Side chains at the interface of a minibinder and a zinc/iron-chelating domain protein

A methionine, with a flexible, oily side chain, sits on a helix in this site, near small alanines and a charged glutamate. It belongs to the target, a zinc/iron-chelating domain-containing protein from Alphaproteobacteria. All the structures and binding effects here were computed, and none was measured.

Target sequence: MSNTAELRADCTRCAALCCMAPAFDKSESFAIDKPASTPCPKLSSSGACTIHEKREELGFSGCIVYECLGAGQRVTQEVFEGRSWLEEPALKDRMTRAFLAMRKIHELLAMLAAAEALPLDEEERQRMADLQADLNPPEGWSEEALARAPIEEMTARTNMFLRSLRKHVGAGSAP

Starting binder, 71 residues: MTEKEKLEEDTKELKELLKKFKKGKKTKKDKVKARELKDKIQKPFKKDAPISIEAAINFAEISEEGLDLID

This is the structural model for those sequences.
């Protein structure tokens, strides 16, 4: 309950962070190079993608595949209290750093959520709950807390836990 | 092809790219492909479902192979 984060993107509540924060490398997935923390040239001043319905045919299939796992709206609404770099350009680099950190946290939370359906024993349940509490603290995330979060350590702990669950998923593991 | 078989193919291709990255053979094209595969493996097959547990465990096992090398 207290450790349940929204892991679905709601772009209507987001400051278009995925169109600004991550870098694009020109490829089959992105028609252009774009540095990190730099608005995509296809993004309008109002925060709408001007090619949204044509992304695949225009060489931006990478934007269709990408999933922020709810990090975008959480950074915009929780961390920056509804403020947006679209209205306050000085926020751009700060929102980028918060978005990239939150995206990683939400990635780990999504992986742990997938494990909730497994028949975990009590030690495994406690380890998962401890990880979830660290990744989604009840007081929420502030910009400063995200900047100091030990993301690499949290990632390593989460991955170690998940690897230990392979025994619950294997050939012939039918419900 | 089933969703499970597609997941296995994408995971296998990602592992091969990470092996190349460990050998110092990281190109922009391969980096972008690896990121695309990572995103595909994480995207839920079901509406409103999070990523599959098999994908999550695969990512955790691949992480020792160098998922951080994609970024």

The binder met the target with its second and third helices. Each round was compared with the baseline, the best design up to then. Mutations are always in the binder, and the residues they touch are always the target's.

Round 1 tried I53F and A60E in helix 3. Ile53 had packed against Ala114, Ala115, Leu118 and Val169, and Ala60 against Asn159 and Leu162. The variant showed reduced predicted binding and was dropped. It could not be docked reliably, so crowding by either larger side chain is only a guess.

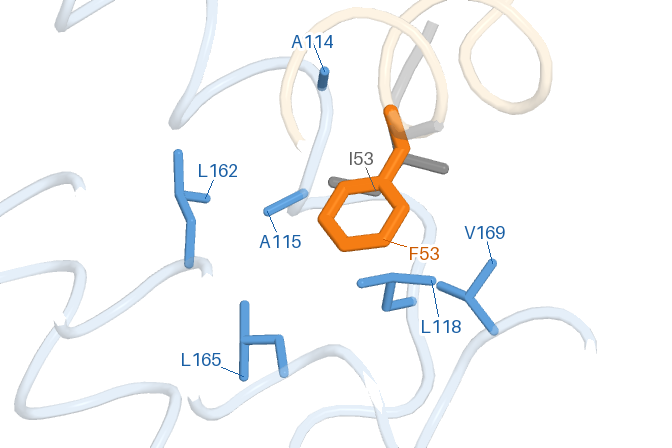
I53F near the target's Ala114, Leu118 and Val169, with the old side chain gray, the new one orange and target residues blue. Each close-up shows one of several predicted models, with close polar atoms joined by dashes; the discussion ignores those that don't recur across predictions.

Round 2 combined V32I, R35K, D39Q and E64I. Val32 had rested on Asp25 and Ser27, Arg35 had no lasting partner, Asp39 grazed Val65, Tyr66 and Arg103, and Glu64 formed a salt bridge with Arg163. With these mutations, modelled binding was better, and this became the baseline. Ile32 kept Asp25, Lys35 paired with it, Gln39 packed on Val65, and Ile64 covered Asn159, Met160 and Arg163. The binder's Phe45 also reached Met111. Broader packing and the new charge pair may have outweighed the lost one.

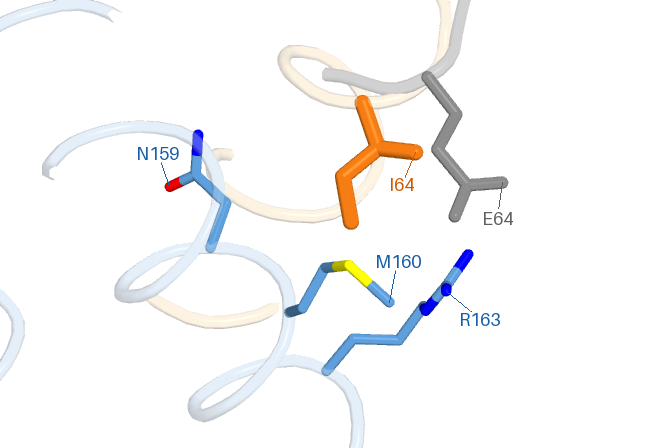
E64I with the target's Asn159, Met160 and Arg163.

Round 3 made K31R and E61D. Lys31 had no regular contact, while Glu61 lay on Arg163 and bridged to Arg166. The variant was predicted to bind better, and both mutations were kept. Arg31 still had no partner, but Asp61 switched its salt bridge to Arg163. The shorter acid may have suited that arginine, though neither mutation was tried alone.

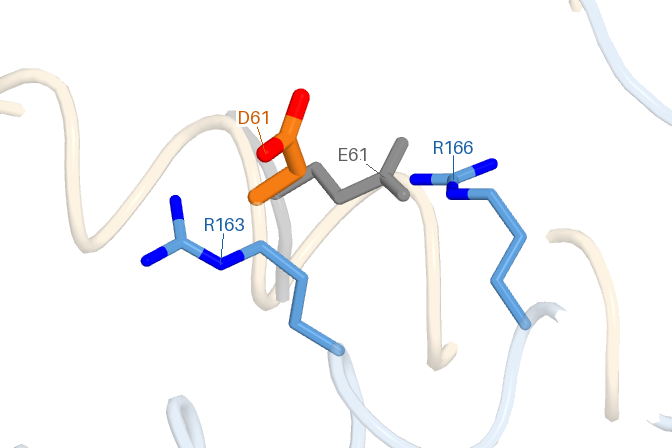
E61D with the target's Arg163 and Arg166.

Round 4 introduced I32Y and K35R in helix 2, where Ile32 packed on Asp25 and Lys35 paired with it. The computed complex was much weaker, so the baseline stayed. Arg35 preserved the salt bridge, but Tyr32 only brushed Lys26, and the binder's Phe59 lost Glu107. The bulky ring probably fitted poorly against this target loop.

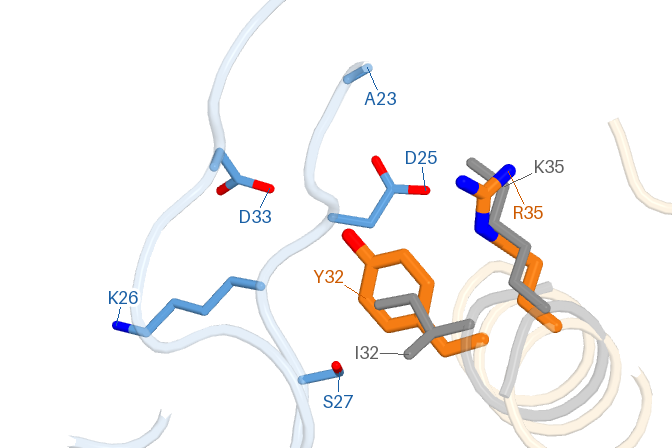
I32Y and K35R by the target's Asp25, Lys26 and Ser27.

Round 5 paired E8Q with F59N. Glu8, in helix 1, had no steady contact, whereas Phe59, in helix 3, lay across Glu107 and Met111. On this prediction, binding would be far weaker, and the pair was rejected. Gln8 found no partner either, and Asn59 reached only Met111. Losing the ring's broad surface was the likelier cause, although an effect on the binder's fold remained possible.

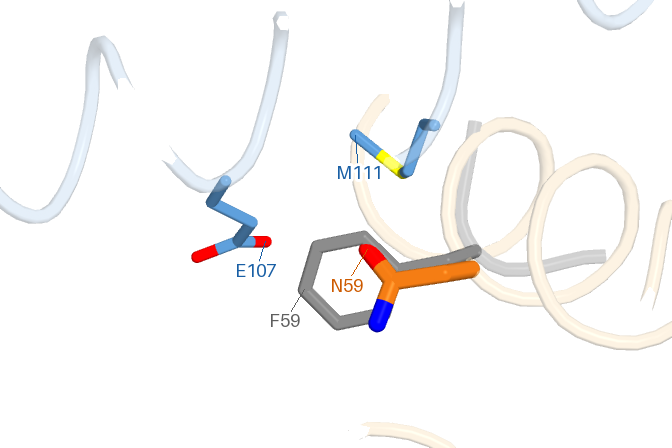
F59N with the target's Glu107 and Met111.

Round 6 made N58Y, F59H, D61E and S63A. Asn58 and Ser63 had just skimmed Arg166 and Asn159 respectively, Phe59 covered Glu107 and Met111, and Asp61 paired with Arg163. Once mutated, the binder was expected to hold far more loosely, and nothing was kept. Tyr58 had no partner, Ala63 added little, and Glu61 returned to Arg166. His59 lost Glu107 as asparagine had, suggesting that this position needed a larger, less polar ring.

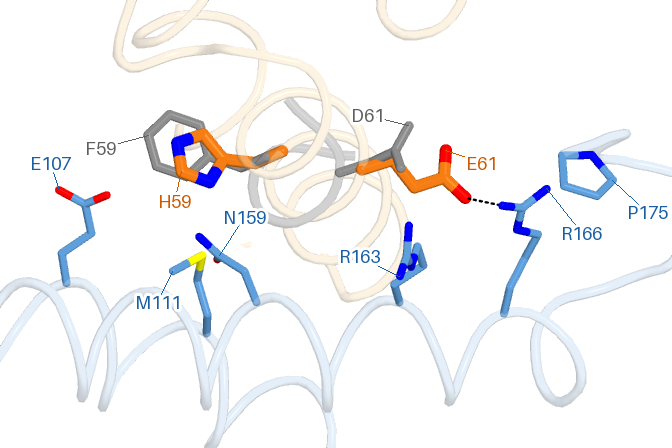
D61E and F59H with the target's Glu107, Met111, Arg163 and Arg166.

Round 7 tested Q42N, A49E, I57Y and I64G. Gln42 had hydrogen-bonded to Glu107, Ala49 was free, Ile57 packed on Leu165 and Arg166, and Ile64 spanned Asn159, Met160 and Arg163. The variant showed sharply reduced predicted binding and was discarded. Glu49 stayed free, and Tyr57 traded Leu165 for Val169. Asn42 and Gly64 hardly reached their partners, so shortening those side chains plausibly contributed.

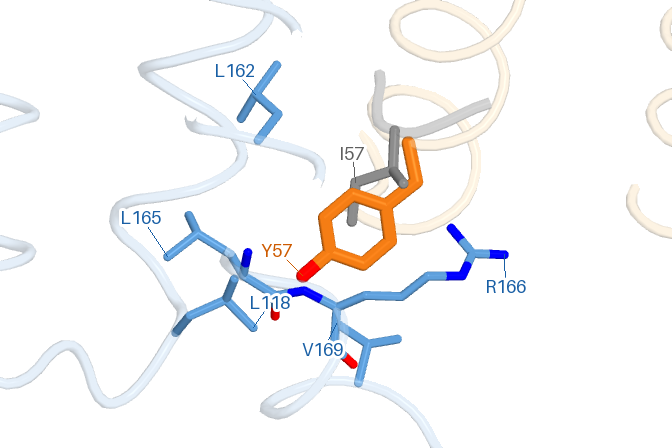
I57Y among the target's Leu165, Arg166 and Val169.

Round 8 put I32V, E36Q, Q39L and F45Y into helix 2. Ile32 had rested on Asp25, Glu36 hydrogen-bonded to Ser27, Gln39 grazed Val65 and Tyr66, and Phe45 packed on Met111. With these changes, modelled binding was much poorer, and the baseline held. Val32, Gln36 and Leu39 made only glancing contacts, while Tyr45 left Met111 for Leu69 and Ala110. Several small losses may have added up.

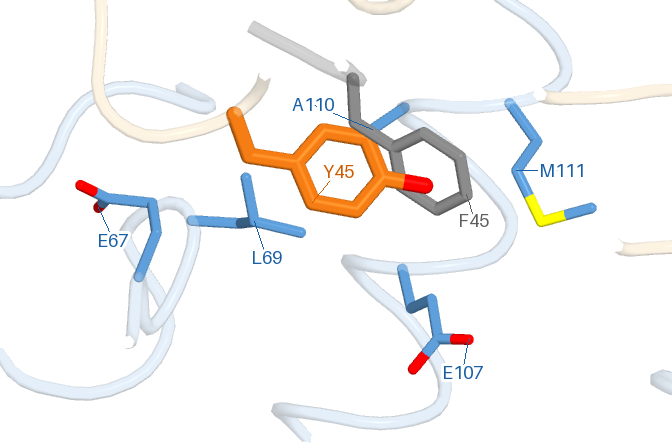
F45Y with the target's Leu69, Ala110 and Met111.

Round 9 tried D61L and S63R. Asp61 had been paired with Arg163, and Ser63 brushed Asn159. The variant was predicted to bind far worse and was set aside. Neither new residue held a contact, and the binder's Phe45 and Ile64 lost Met111 and Met160 respectively. Removing an acid and adding a base near the target's arginines probably made the charges less compatible.

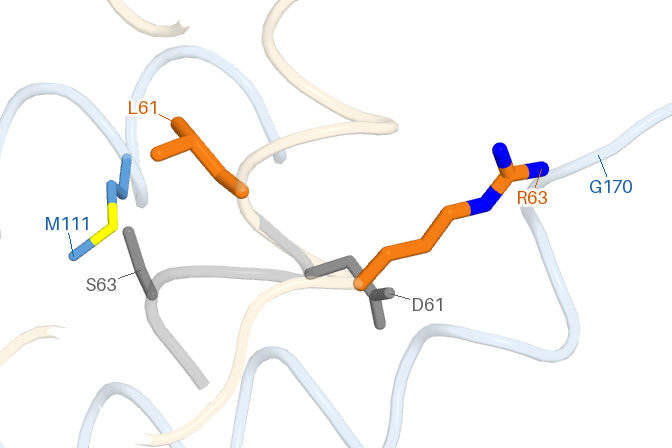
D61L and S63R with the target's Met111 and Gly170, the old binder laid onto the new pose.

Round 10 introduced K43R, in helix 2, and K46L, in the following loop. Lys43 had no stable partner, and Lys46 lay against Glu67. The computed complex was much tighter, and it became the baseline. Arg43 packed on Val65 and hydrogen-bonded to the backbone of Ile64 and Val65. Leu46 settled among Leu7, Arg8 and Leu69, with a backbone hydrogen bond to Arg8. The binder's Gln42 also moved its hydrogen bond to Arg103, and its Phe45 gained Ala110. Both mutations could have helped, since arginine offers several hydrogen-bond donors and leucine suits an oily patch.

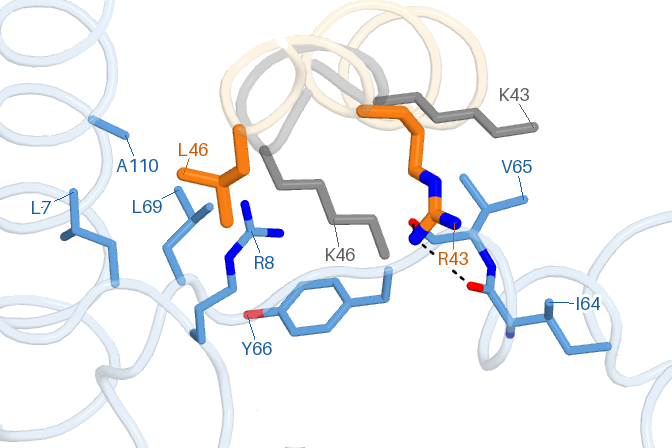
K46L and K43R with the target's Leu7, Arg8, Ile64, Val65 and Leu69.

Round 11 combined Q42S, R43E, A49G and I57F. Gln42 had engaged Arg103 and Glu107, Arg43 held the backbone of Ile64 and Val65, Ala49 skimmed Ala117, and Ile57 lay on Leu165 and Arg166. On this prediction, binding would be weaker, so none was retained. Phe57 additionally reached Leu118, Leu162 and Val169, but Ser42 and Gly49 lost contact and Glu43 only grazed Val65. The extra packing apparently could not repay the missing hydrogen bonds.

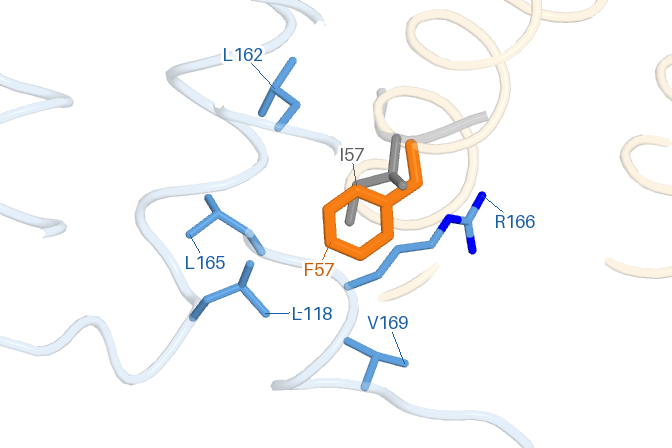
I57F among the target's Leu118, Leu162, Leu165, Arg166 and Val169.

Round 12 made D61E and S63R, where Asp61 now simply packed on Arg163 and Ser63 brushed Asn159. Once changed, the binder was expected to hold much more loosely, and the baseline stayed. Glu61 bridged to Arg166, while Arg63 bridged to Glu107 and hydrogen-bonded to Asn159. Those gains did not explain the result, but the binder's Gln39, Gln42 and Phase-neighbouring Phe45 lost Tyr66, Arg103 and Ala110 respectively, so helix 2 may have been unsettled.

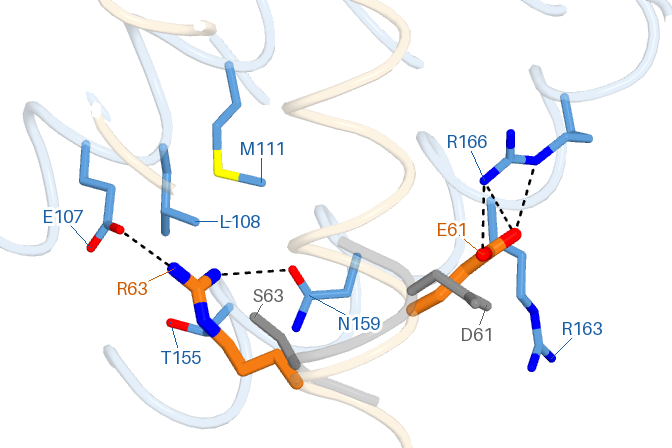
S63R and D61E with the target's Glu107, Asn159, Arg163 and Arg166.

Round 13 tested K35R, I53V, F59Y and I64E. Lys35 had paired with Asp25, Ile53 touched Ala117 and Leu118, Phe59 covered Glu107 and Met111, and Ile64 spanned Asn159, Met160 and Arg163. The variant showed essentially unchanged predicted binding and was not adopted. Arg35 kept the salt bridge, and Val53 kept only Leu118. Tyr59 retained the ring's packing and hydrogen-bonded to Glu107, while Glu64 gave up Met160 and Arg163 but hydrogen-bonded to Asn159. New polar contacts may have balanced the lost packing.

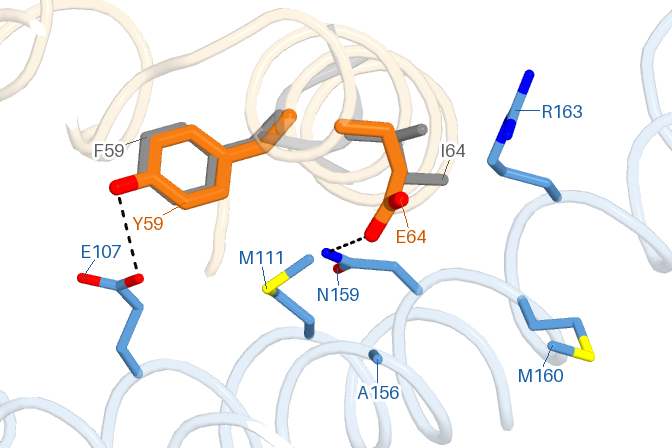
I64E and F59Y with the target's Glu107, Met111, Asn159 and Met160.

Round 14 paired L46D with D61V. Leu46 had nestled among Leu7, Arg8 and Leu69, and Asp61 rested on Arg163. With this pair, modelled binding was far poorer, and it was rejected. Asp46 made no lasting contact, and Val61 merely skimmed Arg163 and Arg166. Each seemed mismatched, with a charge facing leucines and an oily group facing arginines.

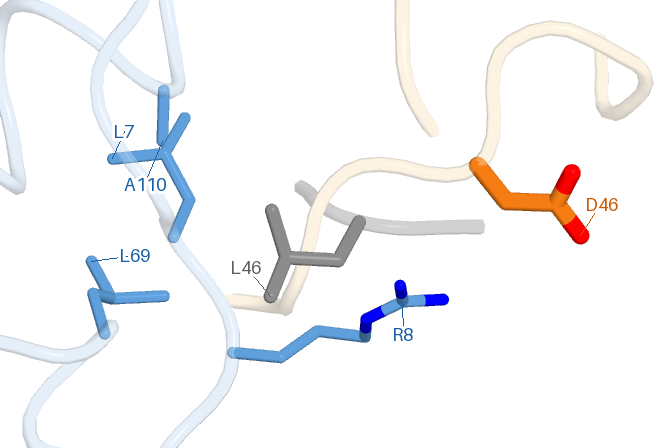
L46D with the target's Leu7, Arg8 and Leu69.

Round 15 tried L46E and I53F. Leu46 had occupied that same patch, and Ile53 lay on Ala117 and Leu118. The variant was predicted to bind much worse and was dropped. Phe53 packed on Ala114, Ala115, Leu118 and Val169. Glu46 kept Leu69 and bridged to Arg103 but abandoned Leu7 and Arg8, and the binder's Gln42 lost Arg103. The salt bridge was probably a poor substitute for leucine's fit.

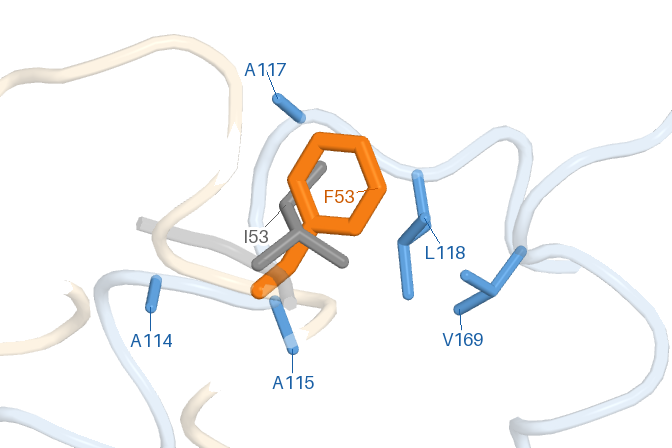
I53F with the target's Ala114, Ala115, Leu118 and Val169.

Round 16 introduced L46F and A60V. Leu46 had contacted Leu7, Arg8 and Leu69, and Ala60 sat against Asn159 and Leu162. The computed complex was far weaker, so the baseline held. Phe46 lay on Leu69 and Ala110, without the bond to Arg8, suggesting that shape mattered as well as oiliness. Val60 added Arg163, but the binder's Ile64 lost Met160, perhaps through crowding.

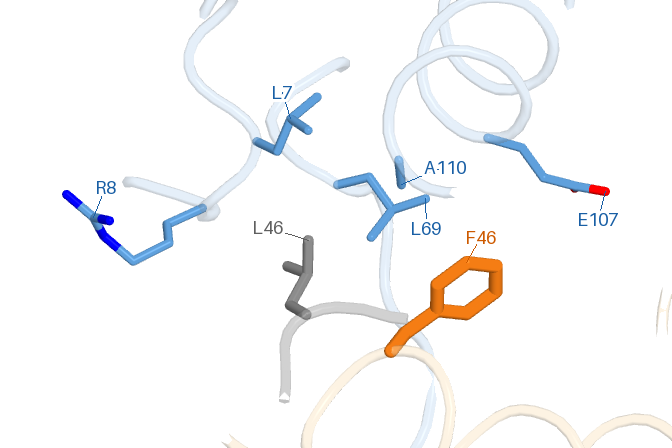
L46F with the target's Leu7, Arg8, Leu69 and Ala110.

Round 17 made R31Q, E36F, K40H and R43H. Arg31 by now paired with Asp25, Glu36 hydrogen-bonded to Ser29, Lys40 grazed Val65, and Arg43 held the backbone of Ile64 and Val65. On this prediction, binding would be much weaker, and nothing was kept. Gln31 and His40 had no partners, Phe36 only brushed Ser29, and His43 held Val65 alone. Stripping polar contacts along helix 2 was the likely cost.

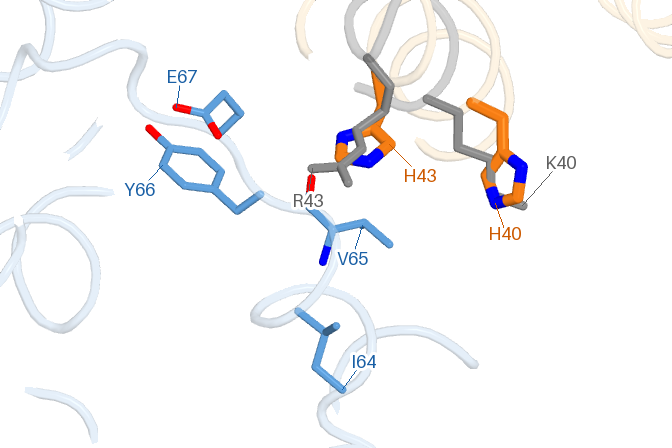
R43H and K40H by the target's Ile64, Val65 and Tyr66.

Round 18 combined L46F, A49G, I53Y and D61H. Leu46 had sat among Leu7, Arg8 and Leu69, Ala49 skimmed Ala117, Ile53 touched Ala117 and Leu118, and Asp61 lay on Arg163. Once mutated, the binder was expected to hold more loosely, and the variant was rejected. The pose shifted: Phe46 touched Leu7, Leu69 and Ala110, Gly49 nothing, Tyr53 only Ala117, and His61 Val169 and Ser173. The binder's Ile32 and Lys35 lost Asp25, so the larger rings may have pushed it out of register.

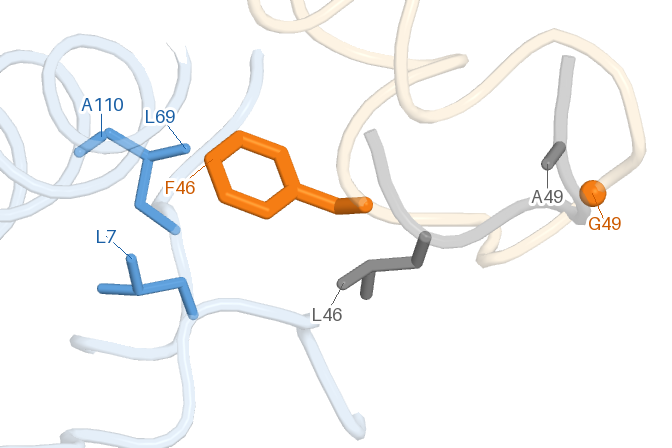
L46F and A49G with the target's Leu7, Leu69 and Ala110, the old binder laid onto the new pose.

The best design came from round 10 and carried K31R, V32I, R35K, D39Q, K43R, K46L, E61D and E64I. It was predicted to bind far better than the start, with a confidently modelled interface.

Final binder: MTEKEKLEEDTKELKELLKKFKKGKKTKKDRIKAKELKQKIQRPFLKDAPISIEAAINFADISIEGLDLID

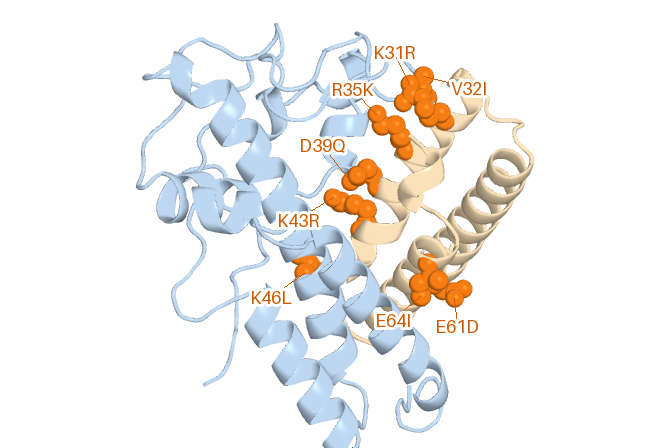
The final complex, with the target pale blue, the binder pale orange and side chains that differ from the start as orange spheres.

For this target, the predictions favored a hydrophobic center: leucine at binder position 46 against the target's Leu7 and Leu69, phenylalanine at 45 on Ala110 and Met111, and phenylalanine or perhaps tyrosine at 59 across Glu107 and Met111. Along the binder's third helix, they favored isoleucines at 53, 57 and 64, a small alanine at 60, and aspartate at 61 beside the target's Arg163. Along its second helix, they favored positive charges at 31 and 35 and isoleucine at 32 by the target's Asp25, glutamate at 36 for Ser29, glutamines at 39 and 42 for Tyr66 and Arg103, and arginine at 43 for the backbone of Ile64 and Val65.

The predictions went against variants with acids or phenylalanine at binder position 46, smaller polar residues at 59, rings at 32 or 53, shorter side chains at 42, arginine at 63, or anything but aspartate at 61. Because mutations always came in groups, these preferences are inferences, best supported where they recurred, as at 46, 59 and 61.